Biochemist: The target is a predicted nucleotidyltransferase from Sulfobacillus thermosulfidooxidans.

Target sequence: MLHPVIVQHLDALRALCEQEQISQCVIFGSATRTDFRAGISDVDIIVTFEPDQVVTAFRLSRLAQTISQIVGHSVDLHTWSEIHPKIQSIIKRNGVTIFERRAG

Starting nanobody sequence: QVQLVESGGALVQPGGSLRLSCAASGFTLIDSTLRWYRQAPGKEREWVAGMVLYLDIISYEDSVKGRFTISRDDARNTVYLQMNSLKPEDTAVYYCNVIGSGQYWGQGTQVTVSS

Here is the predicted structure of the unmutated complex.
Amino acid sequence: MLHPVIVQHLDALRALCEQEQISQCVIFGSATRTDFRAGISDVDIIVTFEPDQVVTAFRLSRLAQTISQIVGHSVDLHTWSEIHPKIQSIIKRNGVTIFERRAG
Amino acid sequence: QVQLVESGGALVQPGGSLRLSCAASGFTLIDSTLRWYRQAPGKEREWVAGMVLYLDIISYEDSVKGRFTISRDDARNTVYLQMNSLKPEDTAVYYCNVIGSGQYWGQGTQVTVSS
């Protein structure tokens, strides 16, 4: 269950994912729980790009900035490969997928 | 000097229309994200609509979809909010907010929808 502050921006976030060649976007952490604090909490996000895309730290930083401008919160943006396998399992169970273009 | 100036607020009857403007000076809007907020007396400020100008992404809060439309005039460094089919519930001070190299707010413009 996503916090309402994030839900109101889903159309813009989905459009951004399409324009950025993102194949999956998952929100996790406090934004999916009742302890999220509007105007204070960071928003934790995992993105997966289309297979032919080059993923650089600069690209992720620019994407995080744009998402932050859309939602009005600081964004902590990750890829799956940066996440420890035990934590990946938790996120796959408890995270909220807001965009998924197609399988693989 | 960076400045945002909203204008266009007025008293209108239910069902009427208004166009609000947010004009920027001291920087170019095209690299920014612009958001419209409103605040009614005794209520929290709420997001109404937004535009990511450098990606041309536009979004609206559910209660205004189909009635409000954002547009832009890059030559005048201005973004508009066309408000149609206005309801008493739309009565509020409307604020323009811009985020880019910095974050800026306008002073607000009063919209009153009353019989």
């Amino acid at each position: 269950m996503l916090h309402p502050v994030i839900v109101q921006h889903l159309d813009a976030l989905r459009a951004l994912c399409e324009q950025e060649q993102i194949s999956q976007c998952v929100i996790f952490g406090s934004a999916t729980r009742t302890d999220f604090r509007a105007g204070i909490s960071d928003v934790d996000i995992i993105v997966t790009f289309e297979p032919d895309q080059v993923v650089t730290a600069f690209r992720l930083s620019r994407l995080a900035q744009t998402i932050s401008q859309i939602v009005g919160h600081s964004v902590d943006l990750h890829t799956w490969s940066e996440i420890h396998p035990k934590i990946q399992s938790i996120i796959k169970r408890n995270g909220v997928t807001i965009f998924e273009r197609r399988a693989g | 000097q960076v400045q945002l100036v909203e204008s266009g607020g007025a008293l209108v009857q239910p069902g009427g229309s208004l166009r609000l403007s947010c004009a920027a000076s001291g920087f170019t809007l095209i690299d920014s994200t612009l958001r419209w907020y409103r605040q009614a007396p005794g209520k929290e400020r709420e997001w109404v609509a937004g535009m990511v100008l450098y990606l041309d992404i536009i979004s609206y809060e559910d209660s205004v979809k189909g009635r409000f439309t954002i547009s832009r005039d890059d030559a005048r460094n201005t973004v508009y909010l066309q408000m149609n089919s206005l309801k008493p519930e739309d009565t509020a001070v409307y604020y323009c907010n811009v985020i880019g190299s910095g974050q800026y707010w306008g002073q607000g413009t009063q919209v009153t929808v009353s019989s």

The structures and binding effects are all computed rather than measured, so they could be mistaken.

Should R35L+Y54L go into the affinity-maturation round?

Structural biologist: No, it is predicted to undermine binding badly. In the starting binder, Arg35 hydrogen-bonds to the backbone of target Gln69, while Tyr54 bonds to target Thr66 and Gln69. Leucine side chains cannot make those bonds, which may be why the variant has no reliable pose. The starting sequence remains the working design.

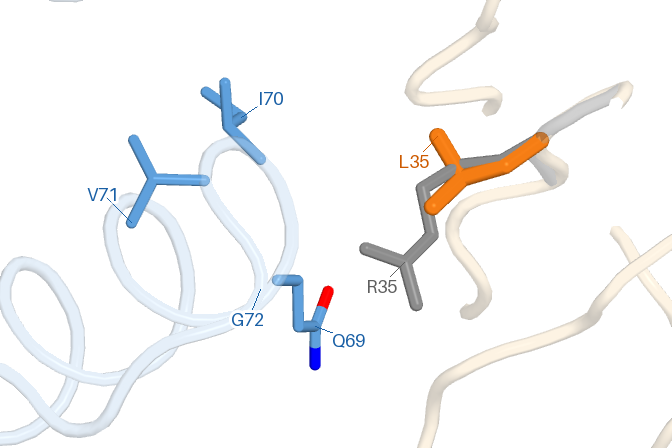
R35L laid onto the earlier pose near target Gln69 and Ile70, with the old side chain gray, the new one orange and target residues blue. Throughout, dashed lines are the polar contacts of just the one model drawn; the discussion ignores those that don't recur across predictions.

Biochemist: Would I57F+I99Y strengthen the binder's grip?

Structural biologist: No, the predicted grip is far weaker. Binder Ile57 nestles against Ala12, Ala15, Leu16 and Gln19 on a target helix, and binder Ile99 rests on target Gln69. The larger rings may not fit, but the variant cannot be placed well enough to tell.

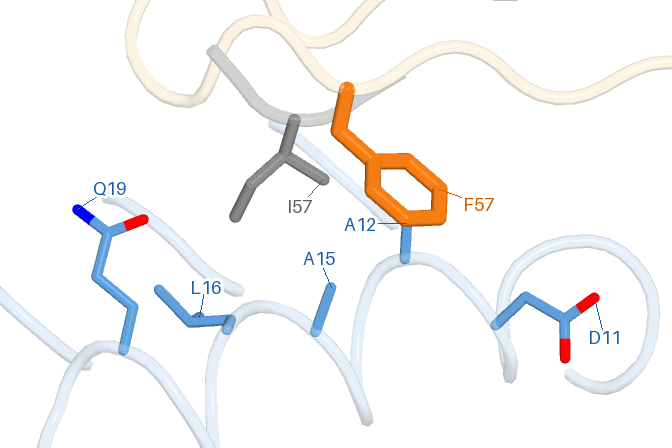
I57F beside target Ala12, Ala15, Leu16 and Gln19.

Biochemist: I'm deciding whether to order L55I+S59Y. Does it bind better or worse than the working design?

Structural biologist: Much worse, by prediction. Binder Leu55 bonds through its backbone to target Gln19, and binder Ser59 only grazes target Ala12. Branching near the backbone at 55 or bulk at 59 could disturb that fit, though no dependable complex emerges to show it.

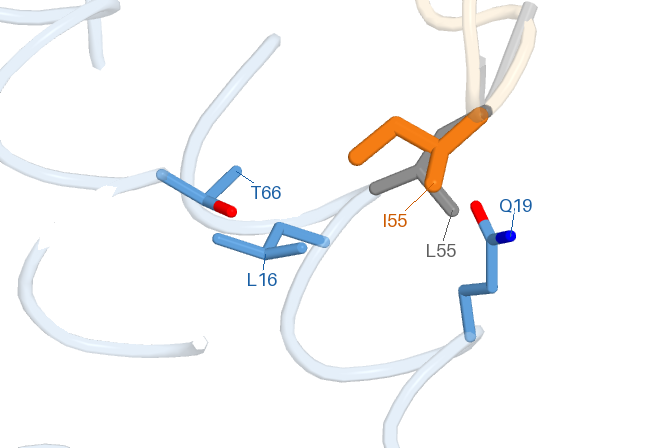
L55I beside target Leu16, Gln19 and Thr66.

Biochemist: I57M+I99S: good idea or bad idea for binding?

Structural biologist: Bad idea; predicted affinity drops sharply, and the pose becomes uncertain. The binder trades isoleucine for flexible methionine against the target's Ala12 helix, and for small, polar serine beside target Gln69. Either could loosen the packing.

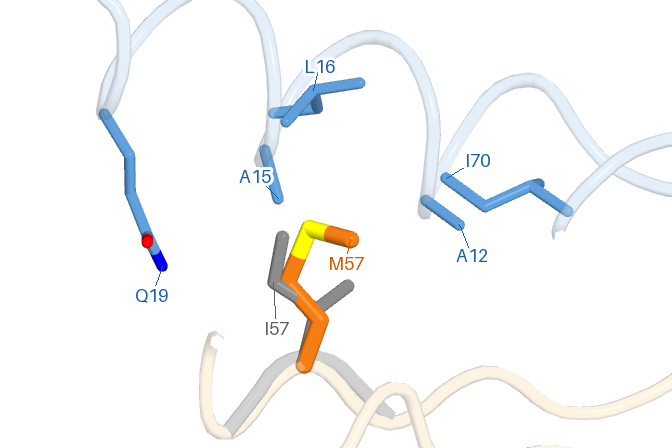
I57M overlaid on the earlier pose, near target Ala12, Ala15, Leu16 and Gln19.

Biochemist: Does V52I+L55V belong in the maturation round?

Structural biologist: No, it seems to damage modelled binding severely. Binder Val52 sits against target Ile70, where an extra carbon might crowd it, and valine at 55 might shift the backbone that bonds to target Gln19. Both are guesses, since these conservative mutations leave no convincing pose.

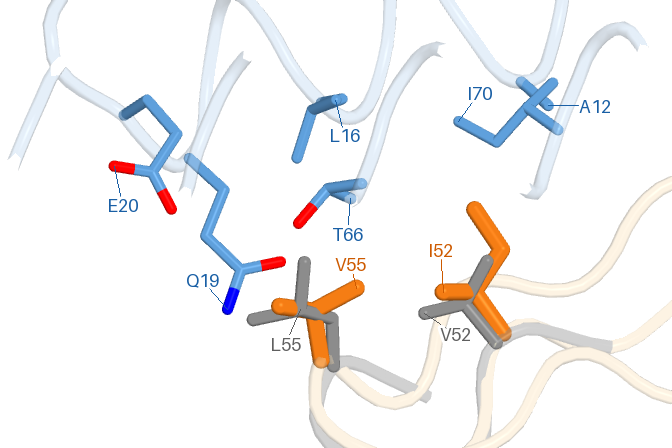
V52I+L55V with target Leu16, Gln19, Thr66 and Ile70.

Biochemist: Would L55F+I99L tighten the hold on the target?

Structural biologist: No, the computed hold is much weaker. Both binder positions stay hydrophobic, 55 beside target Gln19 and 99 beside target Gln69 in the working design, yet the variant finds no clear placement. Hydrophobic character alone appears insufficient.

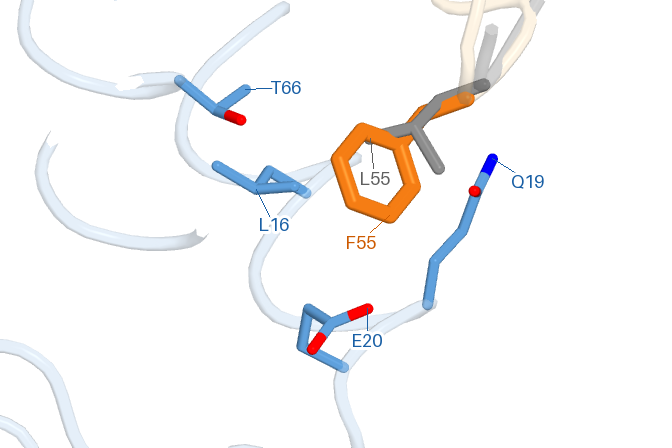
L55F near target Leu16, Gln19, Glu20 and Thr66.

Biochemist: If I order T33D+I99P, should I expect better or worse binding?

Structural biologist: Expect far worse. Binder Thr33 hydrogen-bonds to target Gln69, and both it and binder Ile99 lean on that residue. Aspartate brings a charge there, while proline could bend the binder's CDR3 loop. Either might explain why the docking becomes unreliable.

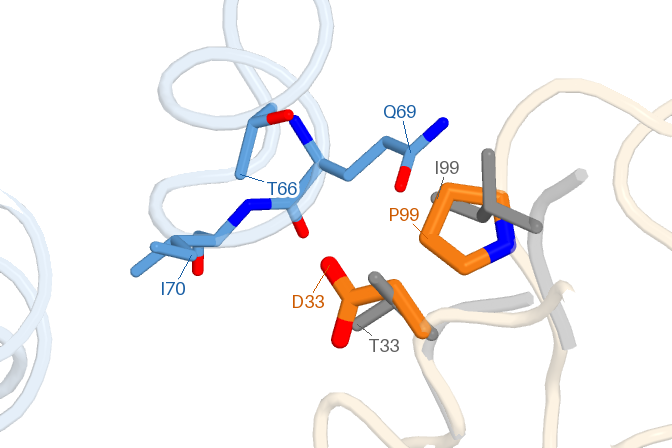
T33D+I99P laid onto the earlier pose, with target Thr66, Gln69 and Ile70.

Biochemist: Is Y54I+S59A a good idea or a bad one?

Structural biologist: A bad one; predicted binding falls steeply, with no trustworthy pose. Isoleucine lacks the hydroxyl that binder Tyr54 can offer target Thr66 and Gln69. Binder Ser59 hardly meets the target, so I suspect position 54, although the pair doesn't separate them.

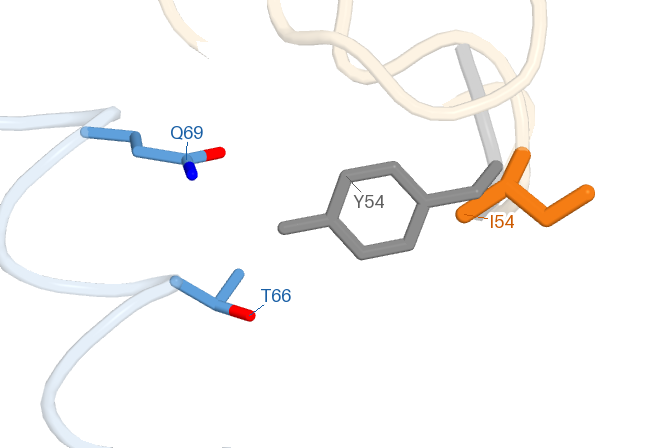
Y54I overlaid on the earlier pose beside target Thr66 and Gln69.

Biochemist: Should R35K+L55Y go into the maturation round?

Structural biologist: Yes, it is predicted to boost binding greatly, and it becomes the working design. Where binder Arg35 bonds to the backbone of target Gln69, Lys35 bonds to those of both Gln69 and Ile70 and lies against Ile70. These residues sit at a helix end, where exposed carbonyls should suit a positive charge.

Binder Tyr55 keeps the backbone bond to target Gln19, settles against Leu16, Gln19, Glu20 and Thr66, and hydrogen-bonds to Glu20. Its ring thus bridges two target helices, with a hydroxyl that the earlier phenylalanine lacks. Elsewhere, binder Asp31 gains a backbone bond to target Gln69, while binder Tyr54 loses both hydrogen bonds and rests on target Arg62. The credit belongs to the pair.

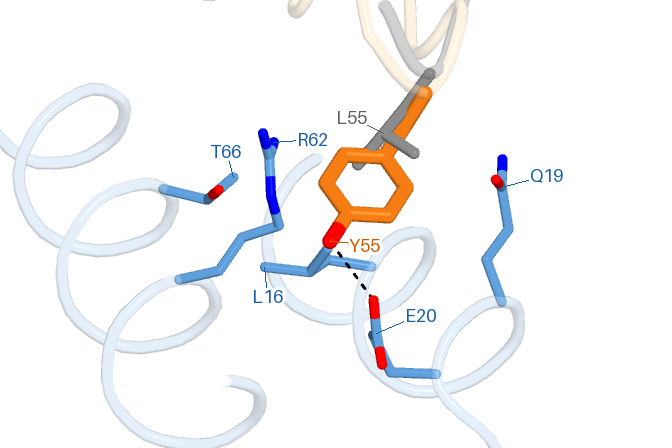
L55Y among target Leu16, Gln19, Glu20, Arg62 and Thr66.

Biochemist: Would Y54L+I99F strengthen the grip?

Structural biologist: Yes, modelled binding strengthens, and both mutations carry forward. Binder Ile99 reaches only target Gln69, whereas Phe99 spreads across Ser68, Gln69, Gly72 and His73, where the helix gives way to a loop. A flat ring plausibly suits the backbone exposed around glycine. Binder Thr33 also gains contact with target Ile70, and binder Gln103 bonds to the backbone of target Gly72. Binder Leu54 merely brushes target Arg62, but with Tyr54's hydrogen bonds already gone, that swap may cost little.

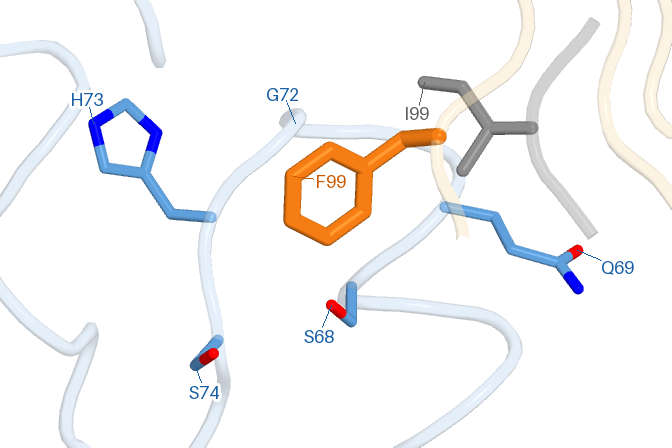
I99F beside target Ser68, Gln69, Gly72 and His73.

Biochemist: I'm considering ordering Y55I+F99I. Better or worse than the working design?

Structural biologist: Far worse in the prediction, with no well-defined complex. The binder gives up the ring bridging target Leu16 and Thr66, its bond to target Glu20, and the ring covering target Gly72 and His73. Isoleucines are probably too small to substitute.

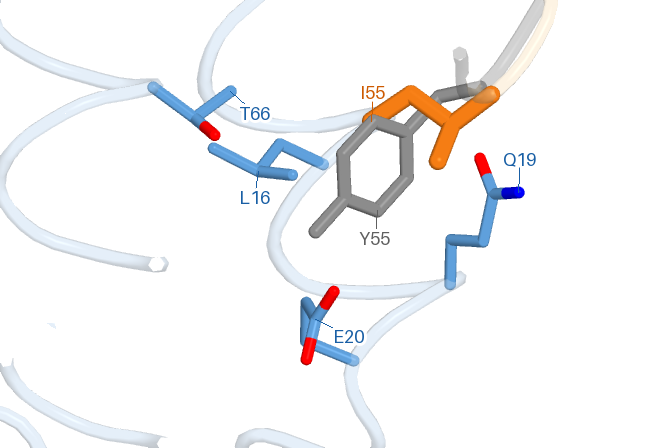
Y55I near target Leu16, Gln19, Glu20 and Thr66.

Biochemist: S59I+F99V: good or bad for binding?

Structural biologist: Bad; computed affinity drops a long way. Binder Ile59 does pack against target Asp11 and Ala12, which serine scarcely manages, but binder Val99 touches only target Gln69. Binder Thr33 loses its backbone bond to target Gln69 and its contact with Ile70, and binder Gln103 lets go of target Gly72. Those losses seem to outweigh the new packing.

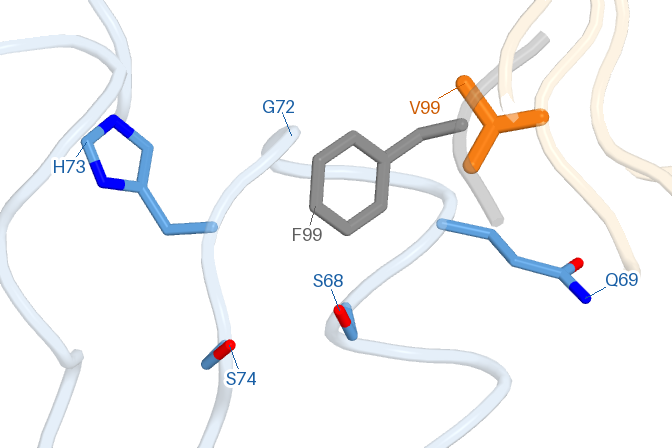
F99V with target Ser68, Gln69, Gly72 and His73.

Biochemist: Should I include T33N+F99Q in the maturation round?

Structural biologist: No, it is expected to undermine binding heavily. Binder Thr33 and Phe99 both press on target Gln69, with Thr33 also bonding to it and touching target Ile70. Amides can hydrogen-bond but may not reproduce that packing. The variant's placement is too doubtful to say more.

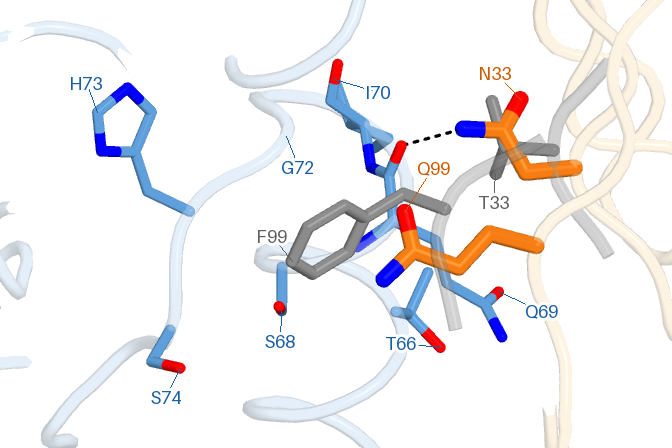
T33N+F99Q around target Gln69, Ile70, Gly72 and His73.

Biochemist: Would I30S+Q103D make the binder hold more firmly?

Structural biologist: Yes, predicted binding strengthens, so this is now the working design. The contacts don't explain it. Binder position 30 has no consistent target contact before or after, Asp103 gives up glutamine's bond to target Gly72, and binder Phe99 stops touching target Ser68.

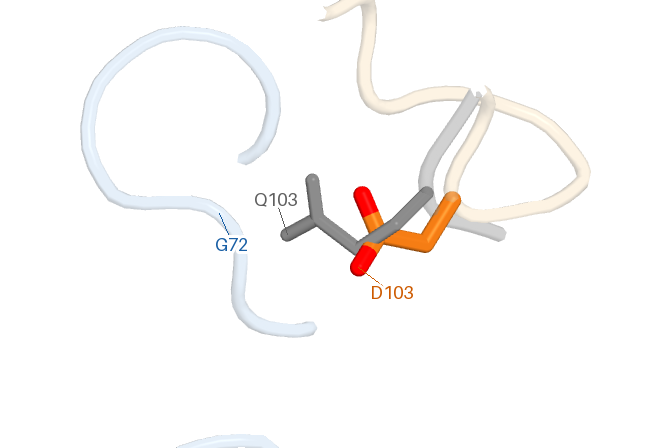
Q103D near target Gly72.

Biochemist: Before I order Y55K+F99I, does it bind better or worse?

Structural biologist: Much worse, as modelled. Binder Lys55 keeps the backbone bond to target Gln19, still touches Leu16 and Gln19, and forms a salt bridge with Glu20, but lacks tyrosine's packing against Glu20 and Thr66. Binder Ile99 falls short of target Gly72 and His73. Target Ile70 gains packing from binder Lys35, a contact that comes and goes, but loses it from Thr33, and binder Asp31 loses its bond to target Gln69. A salt bridge apparently cannot repay the loss of both rings.

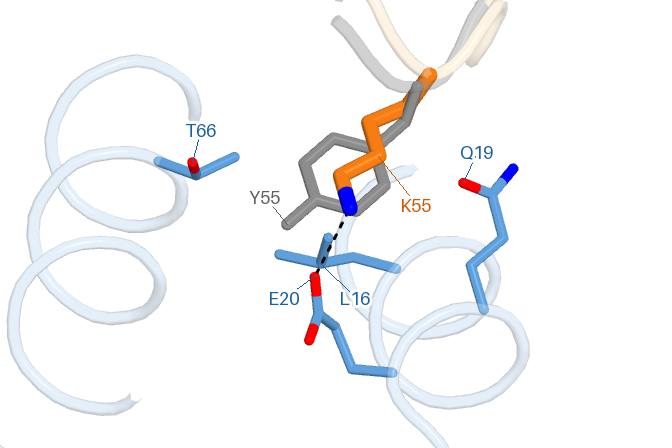
Y55K beside target Leu16, Gln19, Glu20 and Thr66.

Biochemist: What about K35R+I57T, good idea or bad?

Structural biologist: Bad; expected affinity falls sharply, and no credible pose remains. Arginine may fit the backbone of target Gln69 and Ile70 less neatly than lysine, while threonine would bring a hydroxyl to the hydrophobic patch of target Ala12, Ala15 and Leu16.

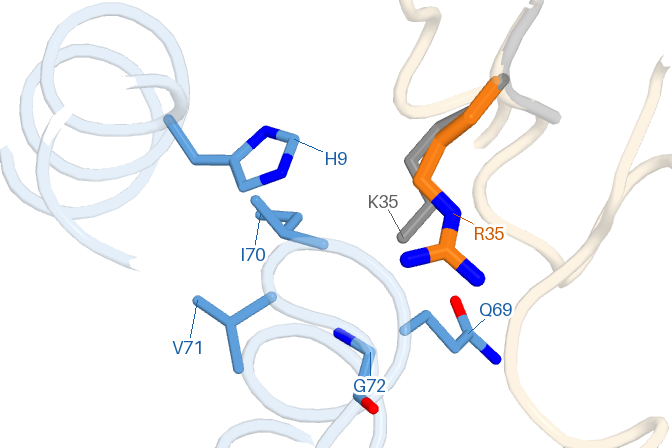
K35R laid onto the earlier pose, near target His9, Gln69 and Ile70.

Biochemist: Is K35R+F99V one for the maturation round?

Structural biologist: No, the prediction is a large loss of binding. Binder Arg35 bonds to the backbone of target Gln69 but misses Ile70, just as in the starting design, and binder Val99 loses target Gly72 and His73. Binder Asp31's bond to target Gln69 and binder Thr33's contact with target Ile70 also go, suggesting a looser fit around the whole helix end.

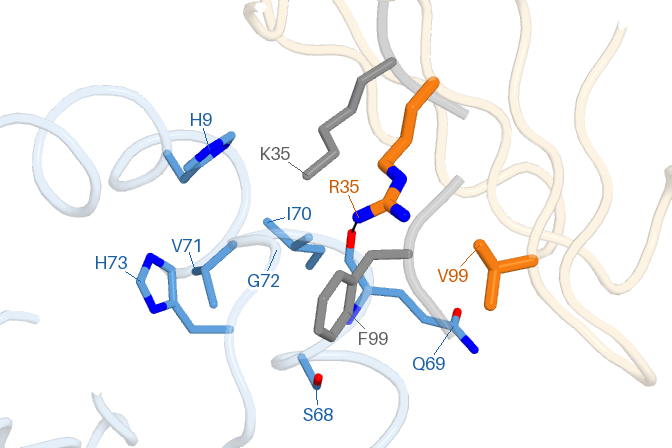
K35R+F99V with target Gln69, Ile70, Gly72 and His73.

Biochemist: Would K35S+F99Y improve the grip?

Structural biologist: No, the modelled grip weakens greatly, and the binder's position is unresolved. Serine is probably too short to replace lysine's bonds to target Gln69 and Ile70. Tyrosine keeps the ring at 99 but adds a hydroxyl that may fit poorly. Both variants with binder Tyr99 carry another mutation, so its own effect is unknown.

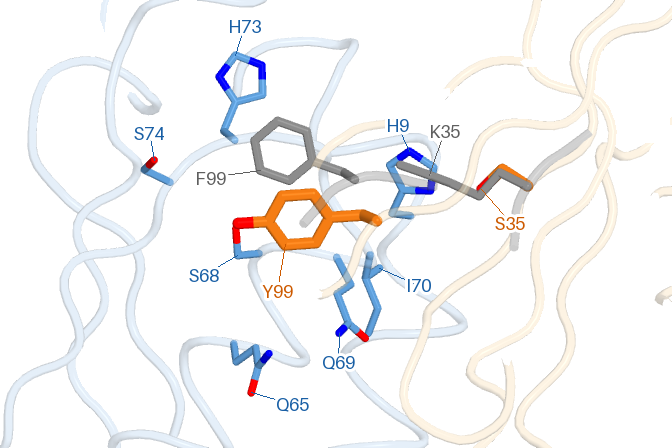
K35S+F99Y overlaid on the earlier pose, with target Ser68, Gln69, Ile70 and His73.

Biochemist: I'm weighing an order for L54F+F99H. Better or worse than the working design?

Structural biologist: Worse; predicted binding drops, though less drastically, and the working design stays. Binder Phe54 rests against target Arg62, which leucine only skims. Binder His99 keeps target Gln69 and Gly72 but loses His73. The smaller, more polar ring may do only part of phenylalanine's job.

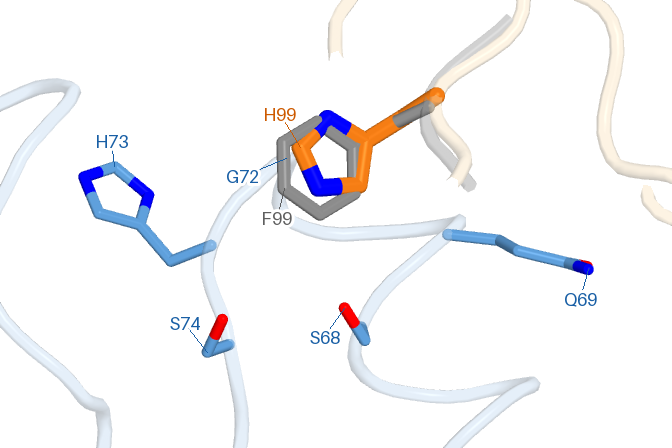
F99H beside target Gln69, Gly72 and His73.

Biochemist: Which design comes out best overall?

Structural biologist: The one carrying I30S+R35K+Y54L+L55Y+I99F+Q103D. It is predicted to bind far better than the start, with a confidently modelled interface.

Final sequence: QVQLVESGGALVQPGGSLRLSCAASGFTLSDSTLKWYRQAPGKEREWVAGMVLLYDIISYEDSVKGRFTISRDDARNTVYLQMNSLKPEDTAVYYCNVFGSGDYWGQGTQVTVSS

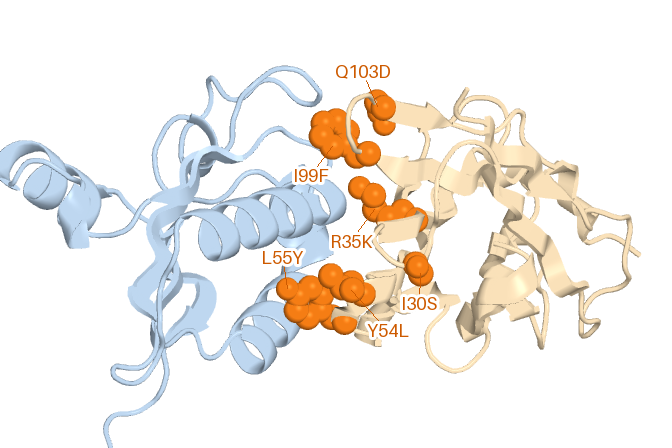
The whole final complex, with the target pale blue, the binder pale orange and side chains that differ from the start as orange spheres.

Biochemist: So what does this target want from a binder?

Structural biologist: The predictions favor a close fit around the helix end at target Gln69 and Ile70. On the binder, that means lysine at 35 to bond to both backbones, threonine at 33 for bonding and packing, a backbone bond from Asp31, and compact Val52 against target Ile70. Phenylalanine at 99 extends the cover to target Gly72 and His73.

Along the neighboring helix, they favor tyrosine at binder position 55, which spans target Leu16 and Thr66 and bonds to Glu20, and hydrophobic isoleucine at 57 against target Ala12, Ala15 and Leu16. The binder's framework contributes Trp47 against target Gln8 and His9, and Lys65 in a salt bridge with target Asp11, though no variant changes either. Binder Ser30 and Asp103 are favored together without a clear structural reason.

The predictions discourage giving up the rings at binder positions 55 and 99, replacing Lys35, or disturbing Thr33 and Ile57, and extra packing at 54 or 59 does not rescue a variant that loses Phe99. Because every variant changes two residues, these preferences for single positions remain inferences.